# Mutating an antibody Fv against a PaaI family thioesterase

The antibody covered a stretch of β-sheet and the adjoining loops on a PaaI family thioesterase from Corynebacterium, a surface where hydrophobic and charged side chains lie close together. All structures and outcomes were computed by a predictive model, and none was measured in the laboratory.

Target sequence: MSVAELLNTAISRPLTDAELSELNEINTGLDATLGVNYTVVSRKQVRAQISVAEGHLQPFGLVNGGVFCSLAESTGSLLAMILADGQPVAGVNNTTDMISSVKAGVVTVIAAPLHNGATTQLISVECFQRDRLVARTTLRTIRLEG

Starting Fv: VH: QVQLVQSGAEVKKPGSSVKVSCKASGGSFSDQIYSWVRQAPGQGLEWMGWISPLFDVTNYAQKFQGRVIITADESSNTAYMELNSLKSEDTAVYYCAKNARYDRPYTVVLLPLYIDIWGQGTMVTVSS VL: DIVLTQTPLSLPVSLGDQASISCRSSQSLLDDDDSGSVHWYLQKPGQSPKLLIYKASNRASGVPDRFSGSGSGTDFTLKISRVEAEDLGVYFCSQKDDNERITFGAGTKLELK

Modelled complex:
């Protein structure tokens, strides 16, 4: 299946484990570079994880703060496209607070809708390492006219 | 104060399914996370999965993936656990439980923490 | 998935003894985490489990101060300074992994000699 076909499915129901596996196998671009693995894709929530690797680290051995911005952009934009019923969206603002440092292990990223307007969407994206909140993002997107 | 009351004991044949209910009272239902944990006679505790009713998100232990279905009915404040293709090894007490809420201010998402409240348990016996 | 190894599996005591129960995780914490990842439960005979210690060292409401928890990384300990009859039962440790899945140790039965 294509990303577009999986997105269309997610508009009406959560993706199944098999559909998530396919999404993660066909992942490209920055998501693939960061090793993003989607674990929930639905209209109510998008979840993903990364396993921290050398390429995520700034020179002093901590995850680069921009990784959290990028995770929020990817997961939040996917949710925004689902909320927009498959209309294209563009990111307008990504405000990310880096709360705690991360040096290794797994980072869990969870995007949830704050507002689904006729023109714009507002998405909350929160990054965790187990029970510790490590980053928090407010993402604003805009629907694009076809 | 949240209370969890489970459905009564069941006797099942191998190959069948069981569906155990867990009614929550004394608090908000949808914004909590509910776990299912089983305990075979004389054995330890085995976590099966959790559900977030608000977000309609489930997570299953790998051992039970494909056999367990955890659901919630917000209209009745009831969580359910269904276990399919029963074997004699599935004879156990099945507990529903509530995970603690994430206590940091201003979080929008629900993150499961430790289990803080347990139901009374439901004995399921699988025998021919 | 993580594996929690509890030792001992059975701990015979006399009332008034000090007791110590170990829980070792197969997965270490790779950074500083004040929340603690190990939780302790007591299951008294014929009862459901109940929360005893959360986040390694925090006593749940109503738990006497003779119970203390400690540890970090992969090694965690529950101590009872003076065992009382009401403390008998099975103690379980628990941990959540990176995929939000929960694991229990096999349990330690605290019983009279």
């Amino acid at each position: 299946m294509s990303v577009a076909e999986l997105l269309n499915t997610a508009i009406s129901r959560p993706l199944t484990d098999a559909e998530l596996s396919e999404l993660n196998e066909i992942n490209t671009g920055l998501d693939a570079t960061l090793g993003v693995n989607y674990t929930v894709v639905s209209r109510k929530q998008v979840r993903a994880q990364i396993s921290v690797a050398e390429g995520h680290l700034q020179p002093f051995g901590l995850v680069n703060g921009g990784v959290f911005c990028s995770l929020a952009e990817s997961t939040g934009s996917l949710l925004a496209m689902i909320l927009a019923d498959g209309q294209p969206v563009a990111g307008v603002n990504n405000t990310t607070d880096m709360i705690s440092s991360v040096k290794a292990g797994v980072v869990t990223v969870i995007a949830a809708p704050l507002h689904n307007g006729a023109t714009t969407q507002l998405i909350s994206v929160e990054c965790f390492q187990r029970d510790r909140l490590v980053a928090r993002t407010t993402l604003r997107t805009i629907r694009l006219e076809g | 104060q949240v209370q969890l009351v489970q459905s009564g004991a069941e006797v099942k044949k191998p190959g069948s399914s069981v569906k155990v209910s867990c009614k929550a009272s004394g608090g908000s239902f949808s914004d909590q996370i509910y776990s299912w944990v089983r305990q075979a006679p004389g054995q330890g505790l085995e976590w099966m999965g959790w559900i977030s009713p608000l977000f309609d998100v489930t997570n299953y232990a790998q051992k039970f993936q494909g056999r367990v279905i955890i659901t919630a009915d917000e209209s009745s404040n009831t969580a359910y656990m269904e276990l399919n293709s029963l074997k004699s090894e599935d004879t156990a007490v099945y507990y529903c439980a509530k995970n603690a809420r994430y206590d940091r201010p201003y979080t929008v998402v629900l993150l499961p923490l430790y289990i803080d409240i347990w139901g009374q348990g439901t004995m399921v016996t699988v025998s021919s | 998935d993580i594996v929690l190894t509890q030792t001992p599996l059975s701990l015979p005591v006399s009332l008034g003894d000090q007791a110590s129960i170990s829980c070792r995780s197969s997965q270490s914490l790779l950074d500083d985490d004040d929340s603690g990842s190990v939780h302790w439960y007591l299951q008294k005979p014929g009862q459901s489990p109940k929360l005893l210690i959360y986040k390694a060292s925090n006593r749940a409401s109503g738990v006497p101060d003779r119970f203390s928890g400690s540890g970090s990384g992969t090694d965690f300990t529950l101590k009872i300074s003076r065992v009382e009859a009401e403390d008998l039962g099975v103690y379980f440790c628990s941990q959540k992994d990176d995929n939000e899945r929960i694991t229990f140790g096999a349990g330690t039965k605290l019983e009279l000699k």

Heavy- and light-chain residues carry the prefixes H: and L:, target residues carry none, and numbering is sequential along each chain. Each round mutated the working design, which was replaced only when predicted binding improved.

## Round 1: H:L54K

H:L54, in CDR-H2, only grazed K44. The predicted effect of H:L54K on binding was positive, and it entered the working design. The lysine also only grazed K44, so the contacts did not explain the gain.

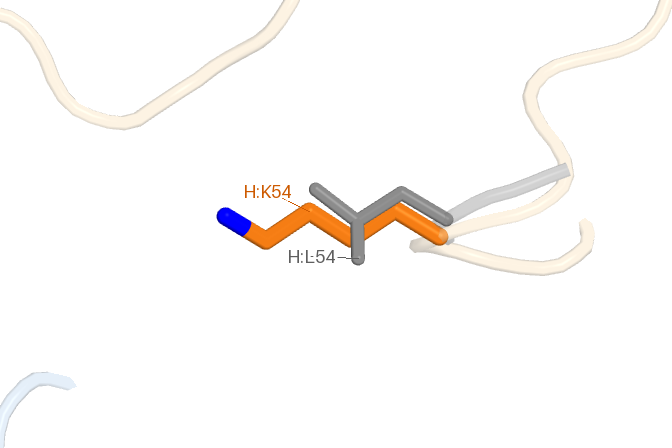
H:L54K, with the old side chain gray and the new one orange; target residues, otherwise blue, are too distant to appear. Throughout, dashed lines are the polar contacts of just the one model drawn; a bond that most other predictions lack is treated as absent in the text.

## Round 2: H:T107S + L:D31Y

H:T107, in CDR-H3, rested against E126, while L:D31, in CDR-L1, had no stable partner. Following these mutations, the complex showed essentially unchanged predicted binding, and neither was kept. The serine hydrogen-bonded to E126 and the tyrosine lay against G105, Q129 and R130, but these new contacts brought no net benefit.

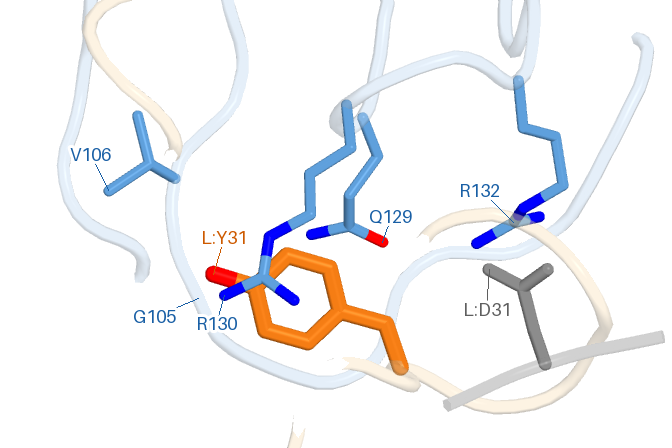
L:D31Y near G105, V106, Q129, R130 and R132, with the old binder superimposed on the new pose.

## Round 3: H:Y106F + L:D31Y

H:Y106, in CDR-H3, brushed E126 and R136, and L:D31 was still unengaged. With both mutations introduced, predicted affinity rose, and the pair was carried forward.

L:Y31 again covered G105, Q129 and R130, now also hydrogen-bonding to R130. Backbone hydrogen bonds formed from H:F106 to R136, L:L29 to R130 and L:S35 to D131. The tyrosine may have helped seat CDR-L1, but given round 2, the gain could be assigned only to the pair.

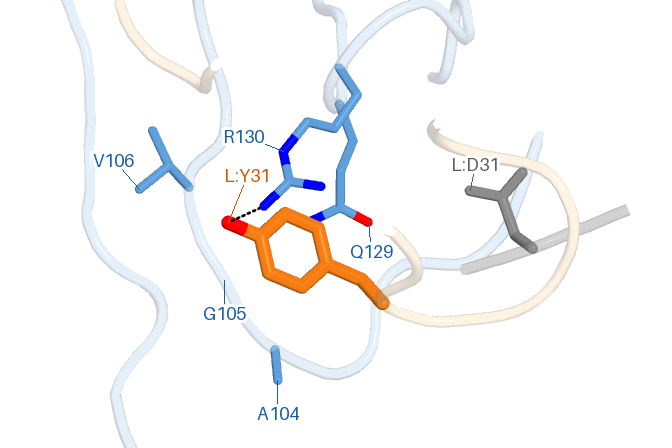
L:D31Y near A104, G105, V106, Q129 and R130, with the old binder superimposed on the new pose.

## Round 4: H:T107S + H:V108T

H:T107 lay against E126 and L133, while H:V108 touched L114 and bonded to E126 through its backbone. The modelled effect of the pair on binding was negative. The new side chains hydrogen-bonded to E126 and S124, respectively, but backbone bonds from H:F106 to R136 and H:V109 to E126 disappeared, suggesting a less well seated loop.

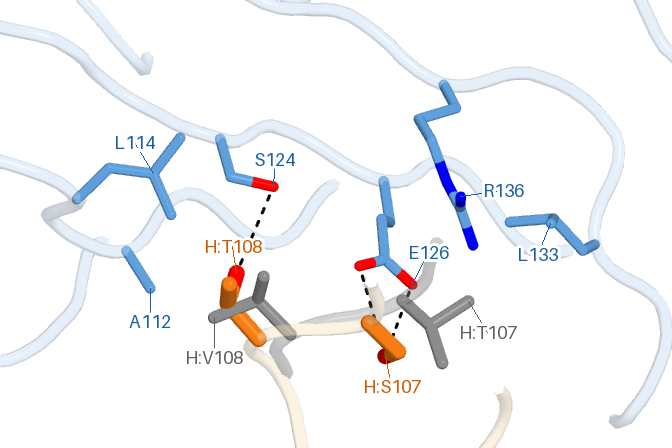
H:T107S + H:V108T among A112, L114, S124, E126, L133 and R136.

## Round 5: H:V108T + H:L113I

Within CDR-H3, H:V108 contacted L114 and H:L113 leaned on D131. Following these substitutions, the complex showed impaired predicted binding. The threonine again bonded to S124, whereas the isoleucine scarcely reached D131 and H:T107 traded its packing for a hydrogen bond to E126. Either mutation could have been responsible.

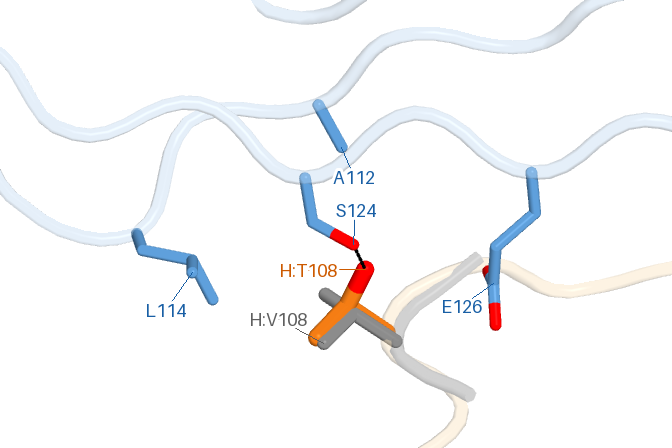
H:V108T beside A112, L114, S124 and E126.

## Round 6: H:V108T

The valine against L114 was now replaced on its own. With H:V108T introduced, computed affinity fell. The threonine hydrogen-bonded to S124 and E126, yet the backbone bonds from H:V109 to E126 and L:S35 to D131 were lost. Since threonine nearly matches valine in shape, its polarity was the likely liability, perhaps by competing with existing bonds.

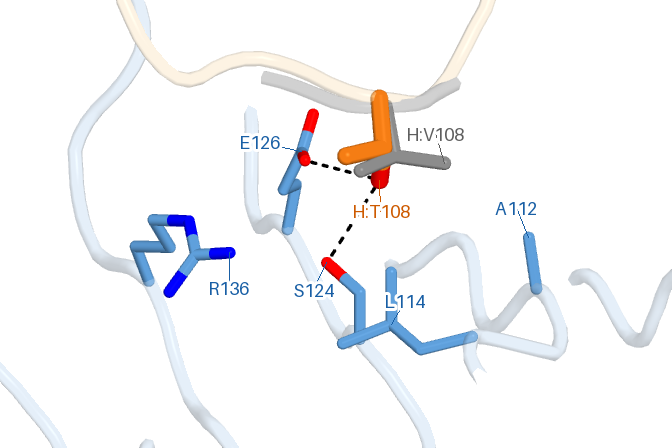
H:V108T beside A112, L114, S124, E126 and R136.

## Round 7: H:Y102F + H:T107I + L:S35A

H:Y102 lay on F128 and L133, H:T107 touched E126 and L133, and L:S35 paired backbone to backbone with D131. The predicted effect of removing all three hydroxyls was negative. H:F102 exchanged L133 for D131, H:I107 lost E126, and L:A35 lost the backbone bond. Isoleucine plausibly suited the acidic E126 poorly, although its share was not isolated.

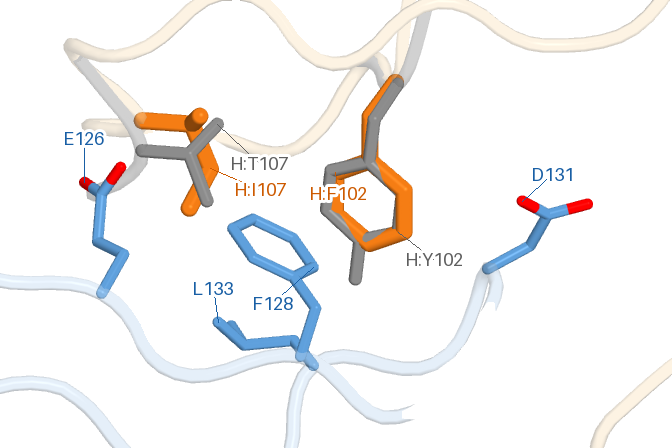
H:Y102F + H:T107I with E126, F128, D131 and L133.

## Round 8: H:V108L

H:V108 sat on the sheet against L114. Following its change to leucine, the complex showed weaker modelled binding. Leucine kept the valine's contacts and reached S124, but H:T107 no longer packed against E126. Together with round 6, this suggested a site sensitive to both size and polarity.

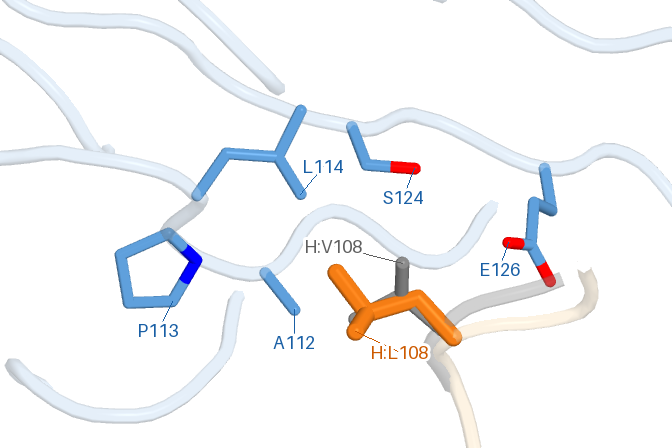
H:V108L with A112, P113, L114, S124 and E126.

## Round 9: H:R104D + H:T107S + L:L30V

H:R104, in CDR-H3, had no steady partner, H:T107 touched E126 and L133, and L:L30, in CDR-L1, grazed R130. With these mutations introduced, predicted affinity rose, and all three joined the working design.

H:D104 formed a salt bridge with R136 and H:S107 hydrogen-bonded to E126, while L:V30 remained marginal. Nearby, the L:S28 backbone bonded to R130. Replacing a positive charge with a negative one near R136 was a plausible contributor, but it was never tested alone.

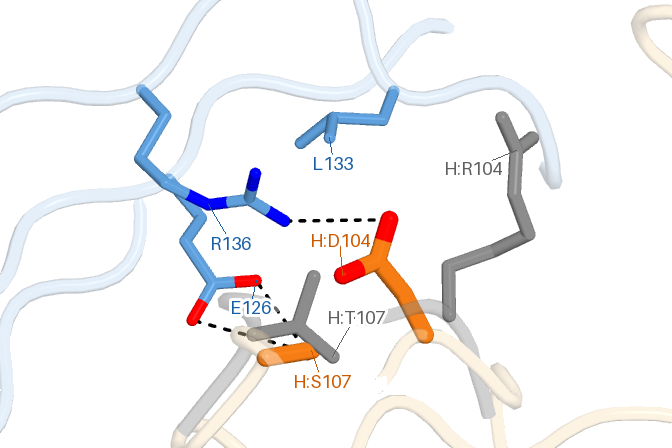
H:R104D + H:T107S with E126, L133 and R136.

## Round 10: H:F55L

H:F55, in CDR-H2, spanned K44, Q45 and A112. The computed effect of H:F55L on binding was negative. Leucine retained K44 and Q45 but lost A112, suggesting that the reach of the aromatic ring mattered.

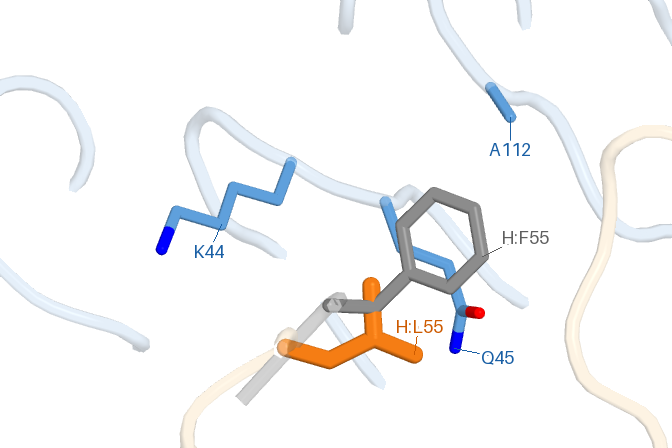
H:F55L against K44, Q45 and A112.

## Round 11: H:W50D

H:W50, in CDR-H2, made only glancing contact with R47. Following H:W50D, predicted binding was about the same, and the tryptophan stayed. The aspartate found no stable partner, so an opposite charge in the vicinity was not enough to make a salt bridge.

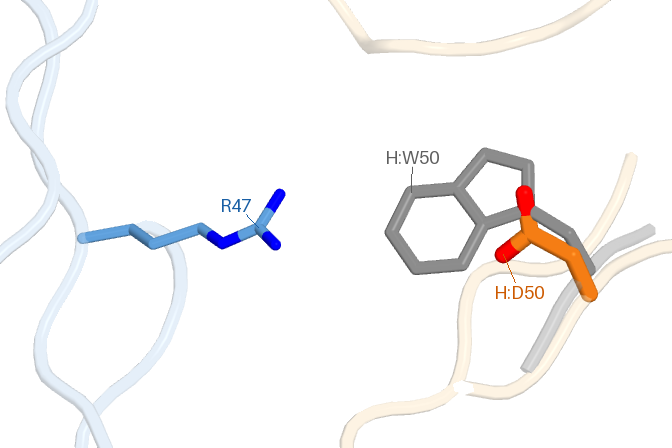
H:W50D near R47.

## Round 12: H:D56P

H:D56 lightly touched K44, between the interface residues H:F55 and H:V57. With proline introduced, predicted affinity fell sharply, and the antibody could not be placed reliably on the target. Proline restricts the backbone and lacks an amide hydrogen, so it may have distorted CDR-H2.

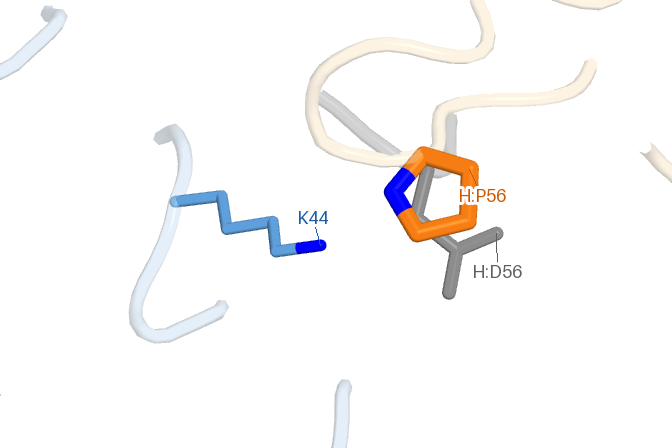
H:D56P near K44, with the variant superimposed on the earlier design's pose.

## Round 13: H:D31N

H:D31, in CDR-H1, made no lasting target contact. The predicted effect of H:D31N was neutral, and it was not retained. The asparagine was equally unengaged, consistent with a position outside the interface.

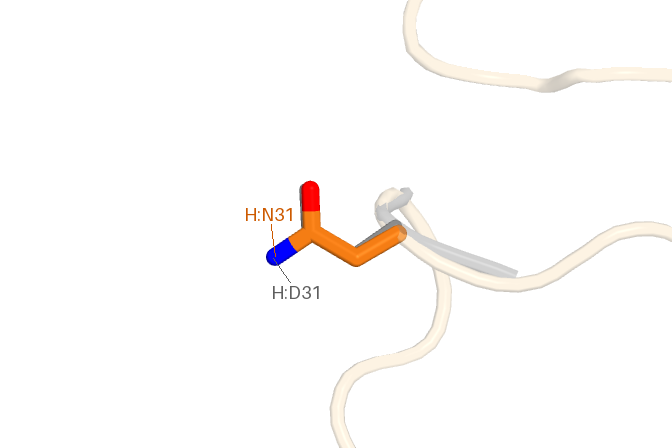
H:D31N, with no target residue near enough to draw.

## Round 14: H:V109Y + L:V30W + L:E100Q

H:V109 nestled against I110, E126 and F128, its backbone bonded to Q45 and E126. L:V30 grazed R130, and L:E100, in CDR-L3, brushed R47 and T108. Following these mutations, the complex showed severely impaired predicted binding.

The tyrosine reached A111, A112 and S124 but lost F128 and both original backbone bonds. L:W30 made no stable contact, and although L:Q100 bonded to the R130 backbone, L:S28 and L:L29 released that residue. Excess bulk in either CDR-H3 or CDR-L1 may have shifted the loops.

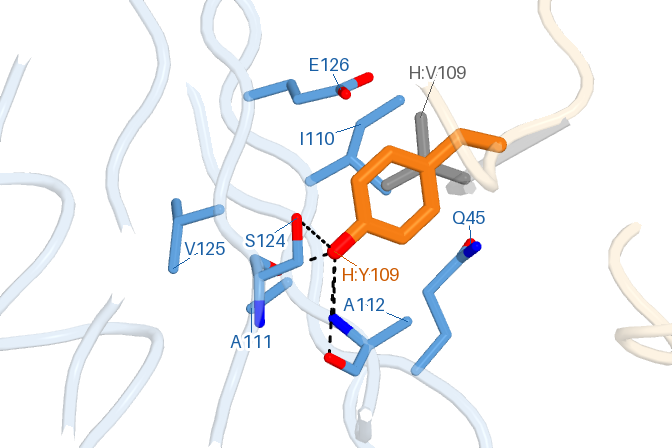
H:V109Y among Q45, I110, A111, A112, S124, V125 and E126.

## Round 15: H:D104Q + L:D33Q + L:N99Y

H:D104 and L:D33 formed salt bridges with R136 and R132, respectively, and L:N99 hydrogen-bonded to Q49. With all three replaced, modelled affinity held steady, and the working design was unchanged.

Both bridges vanished, but L:Q33 bonded to S101 while touching R132, L:Y99 rested on Q49, and L:E100 gained a salt bridge with R47. These gains may have offset the losses.

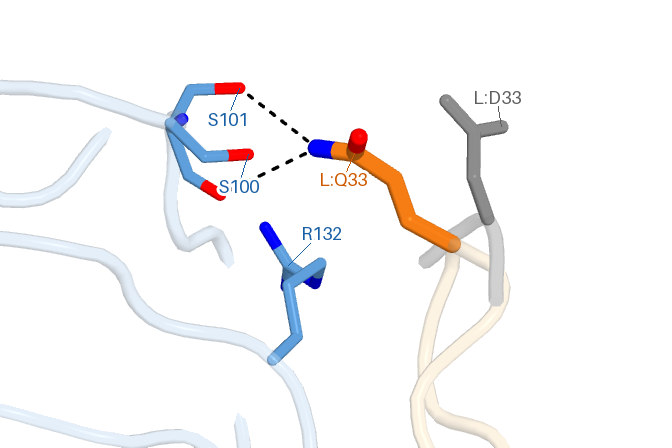
L:D33Q with S100, S101 and R132.

## Round 16: H:D56Y + H:V109F

H:D56 skimmed K44, while H:V109 sat against I110, E126 and F128. The predicted effect of the pair on binding was strongly negative. H:Y56 remained peripheral, whereas H:F109 lost F128 and both backbone bonds, and H:V108 left L114. The resemblance to round 14 suggested that an aromatic ring fitted poorly in place of H:V109, though H:D56Y may have contributed.

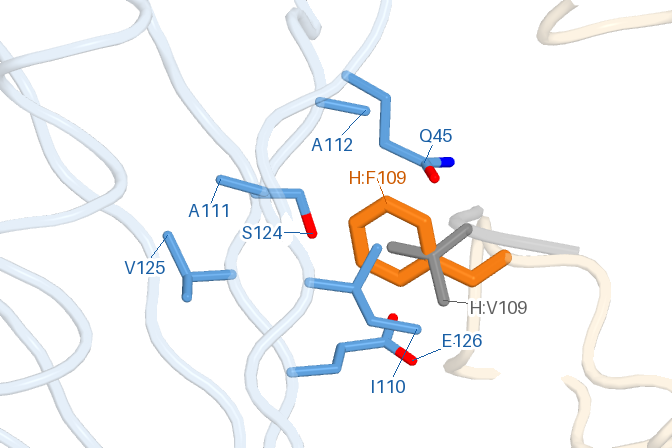
H:V109F among Q45, I110, A111, A112, S124, V125 and E126.

## Round 17: H:D104Y + H:F106Q + L:D98Y

H:D104 paired with R136, H:F106 grazed E126 and R136, and L:D98, in CDR-L3, contacted Q49 and V106 and formed a salt bridge with R130. Following these mutations, the complex showed much weaker predicted binding.

The tyrosines packed against the arginines but could not form salt bridges, and backbone bonds to E126 and R130 were lost. Since losing H:D104 had been tolerated in round 15, L:D98Y was a reasonable but unproven suspect.

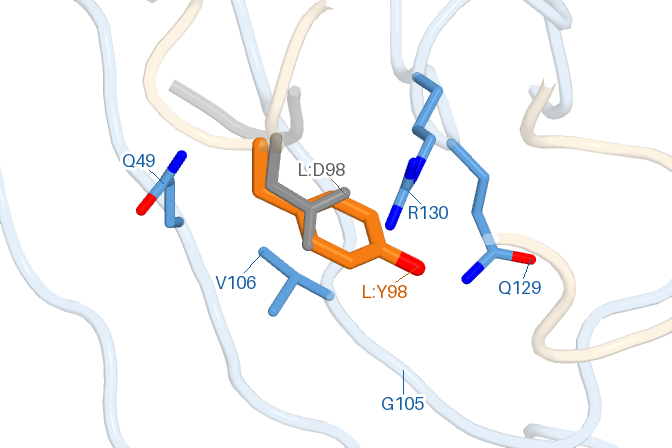
L:D98Y with Q49, G105, V106, Q129 and R130.

## The resulting design and the target's preferences

The best design emerged from round 9 and carried H:L54K + H:R104D + H:Y106F + H:T107S + L:L30V + L:D31Y. Its predicted binding was far better than that of the starting Fv, and its interface was modelled with confidence.

Final Fv: VH: QVQLVQSGAEVKKPGSSVKVSCKASGGSFSDQIYSWVRQAPGQGLEWMGWISPKFDVTNYAQKFQGRVIITADESSNTAYMELNSLKSEDTAVYYCAKNARYDDPFSVVLLPLYIDIWGQGTMVTVSS VL: DIVLTQTPLSLPVSLGDQASISCRSSQSLVYDDDSGSVHWYLQKPGQSPKLLIYKASNRASGVPDRFSGSGSGTDFTLKISRVEAEDLGVYFCSQKDDNERITFGAGTKLELK

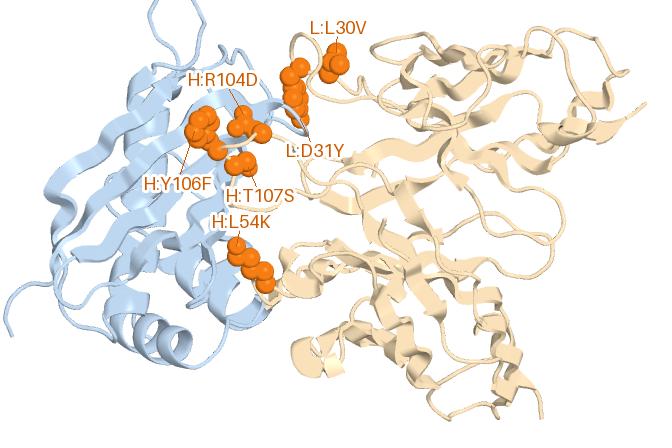
The final complex, with the target pale blue, the binder pale orange and side chains that differ from the start as orange spheres.

On the sheet, the predictions favored compact hydrophobic residues: H:V108 against L114 and H:V109 against I110 and F128, both with backbone bonds to E126. Around them, the preferred design placed a small hydroxyl side chain, H:S107, at E126, and aromatic rings at H:F55, reaching A112, and H:Y102, covering F128 and L133.

At the charged R130–R132 loop, the favored arrangement combined L:Y31 and light-chain backbone bonds with complementary charges: L:D98 for R130, L:K96 for D131, and L:D32 and L:D33 for R132. The salt bridges of L:D33 and H:D104 appeared replaceable when other contacts formed.

The predictions disfavored threonine or leucine at H:V108, leucine at H:F55, proline at H:D56, and combinations that put an aromatic ring at H:V109 or L:D98. New side-chain contacts seldom compensated for lost backbone hydrogen bonds.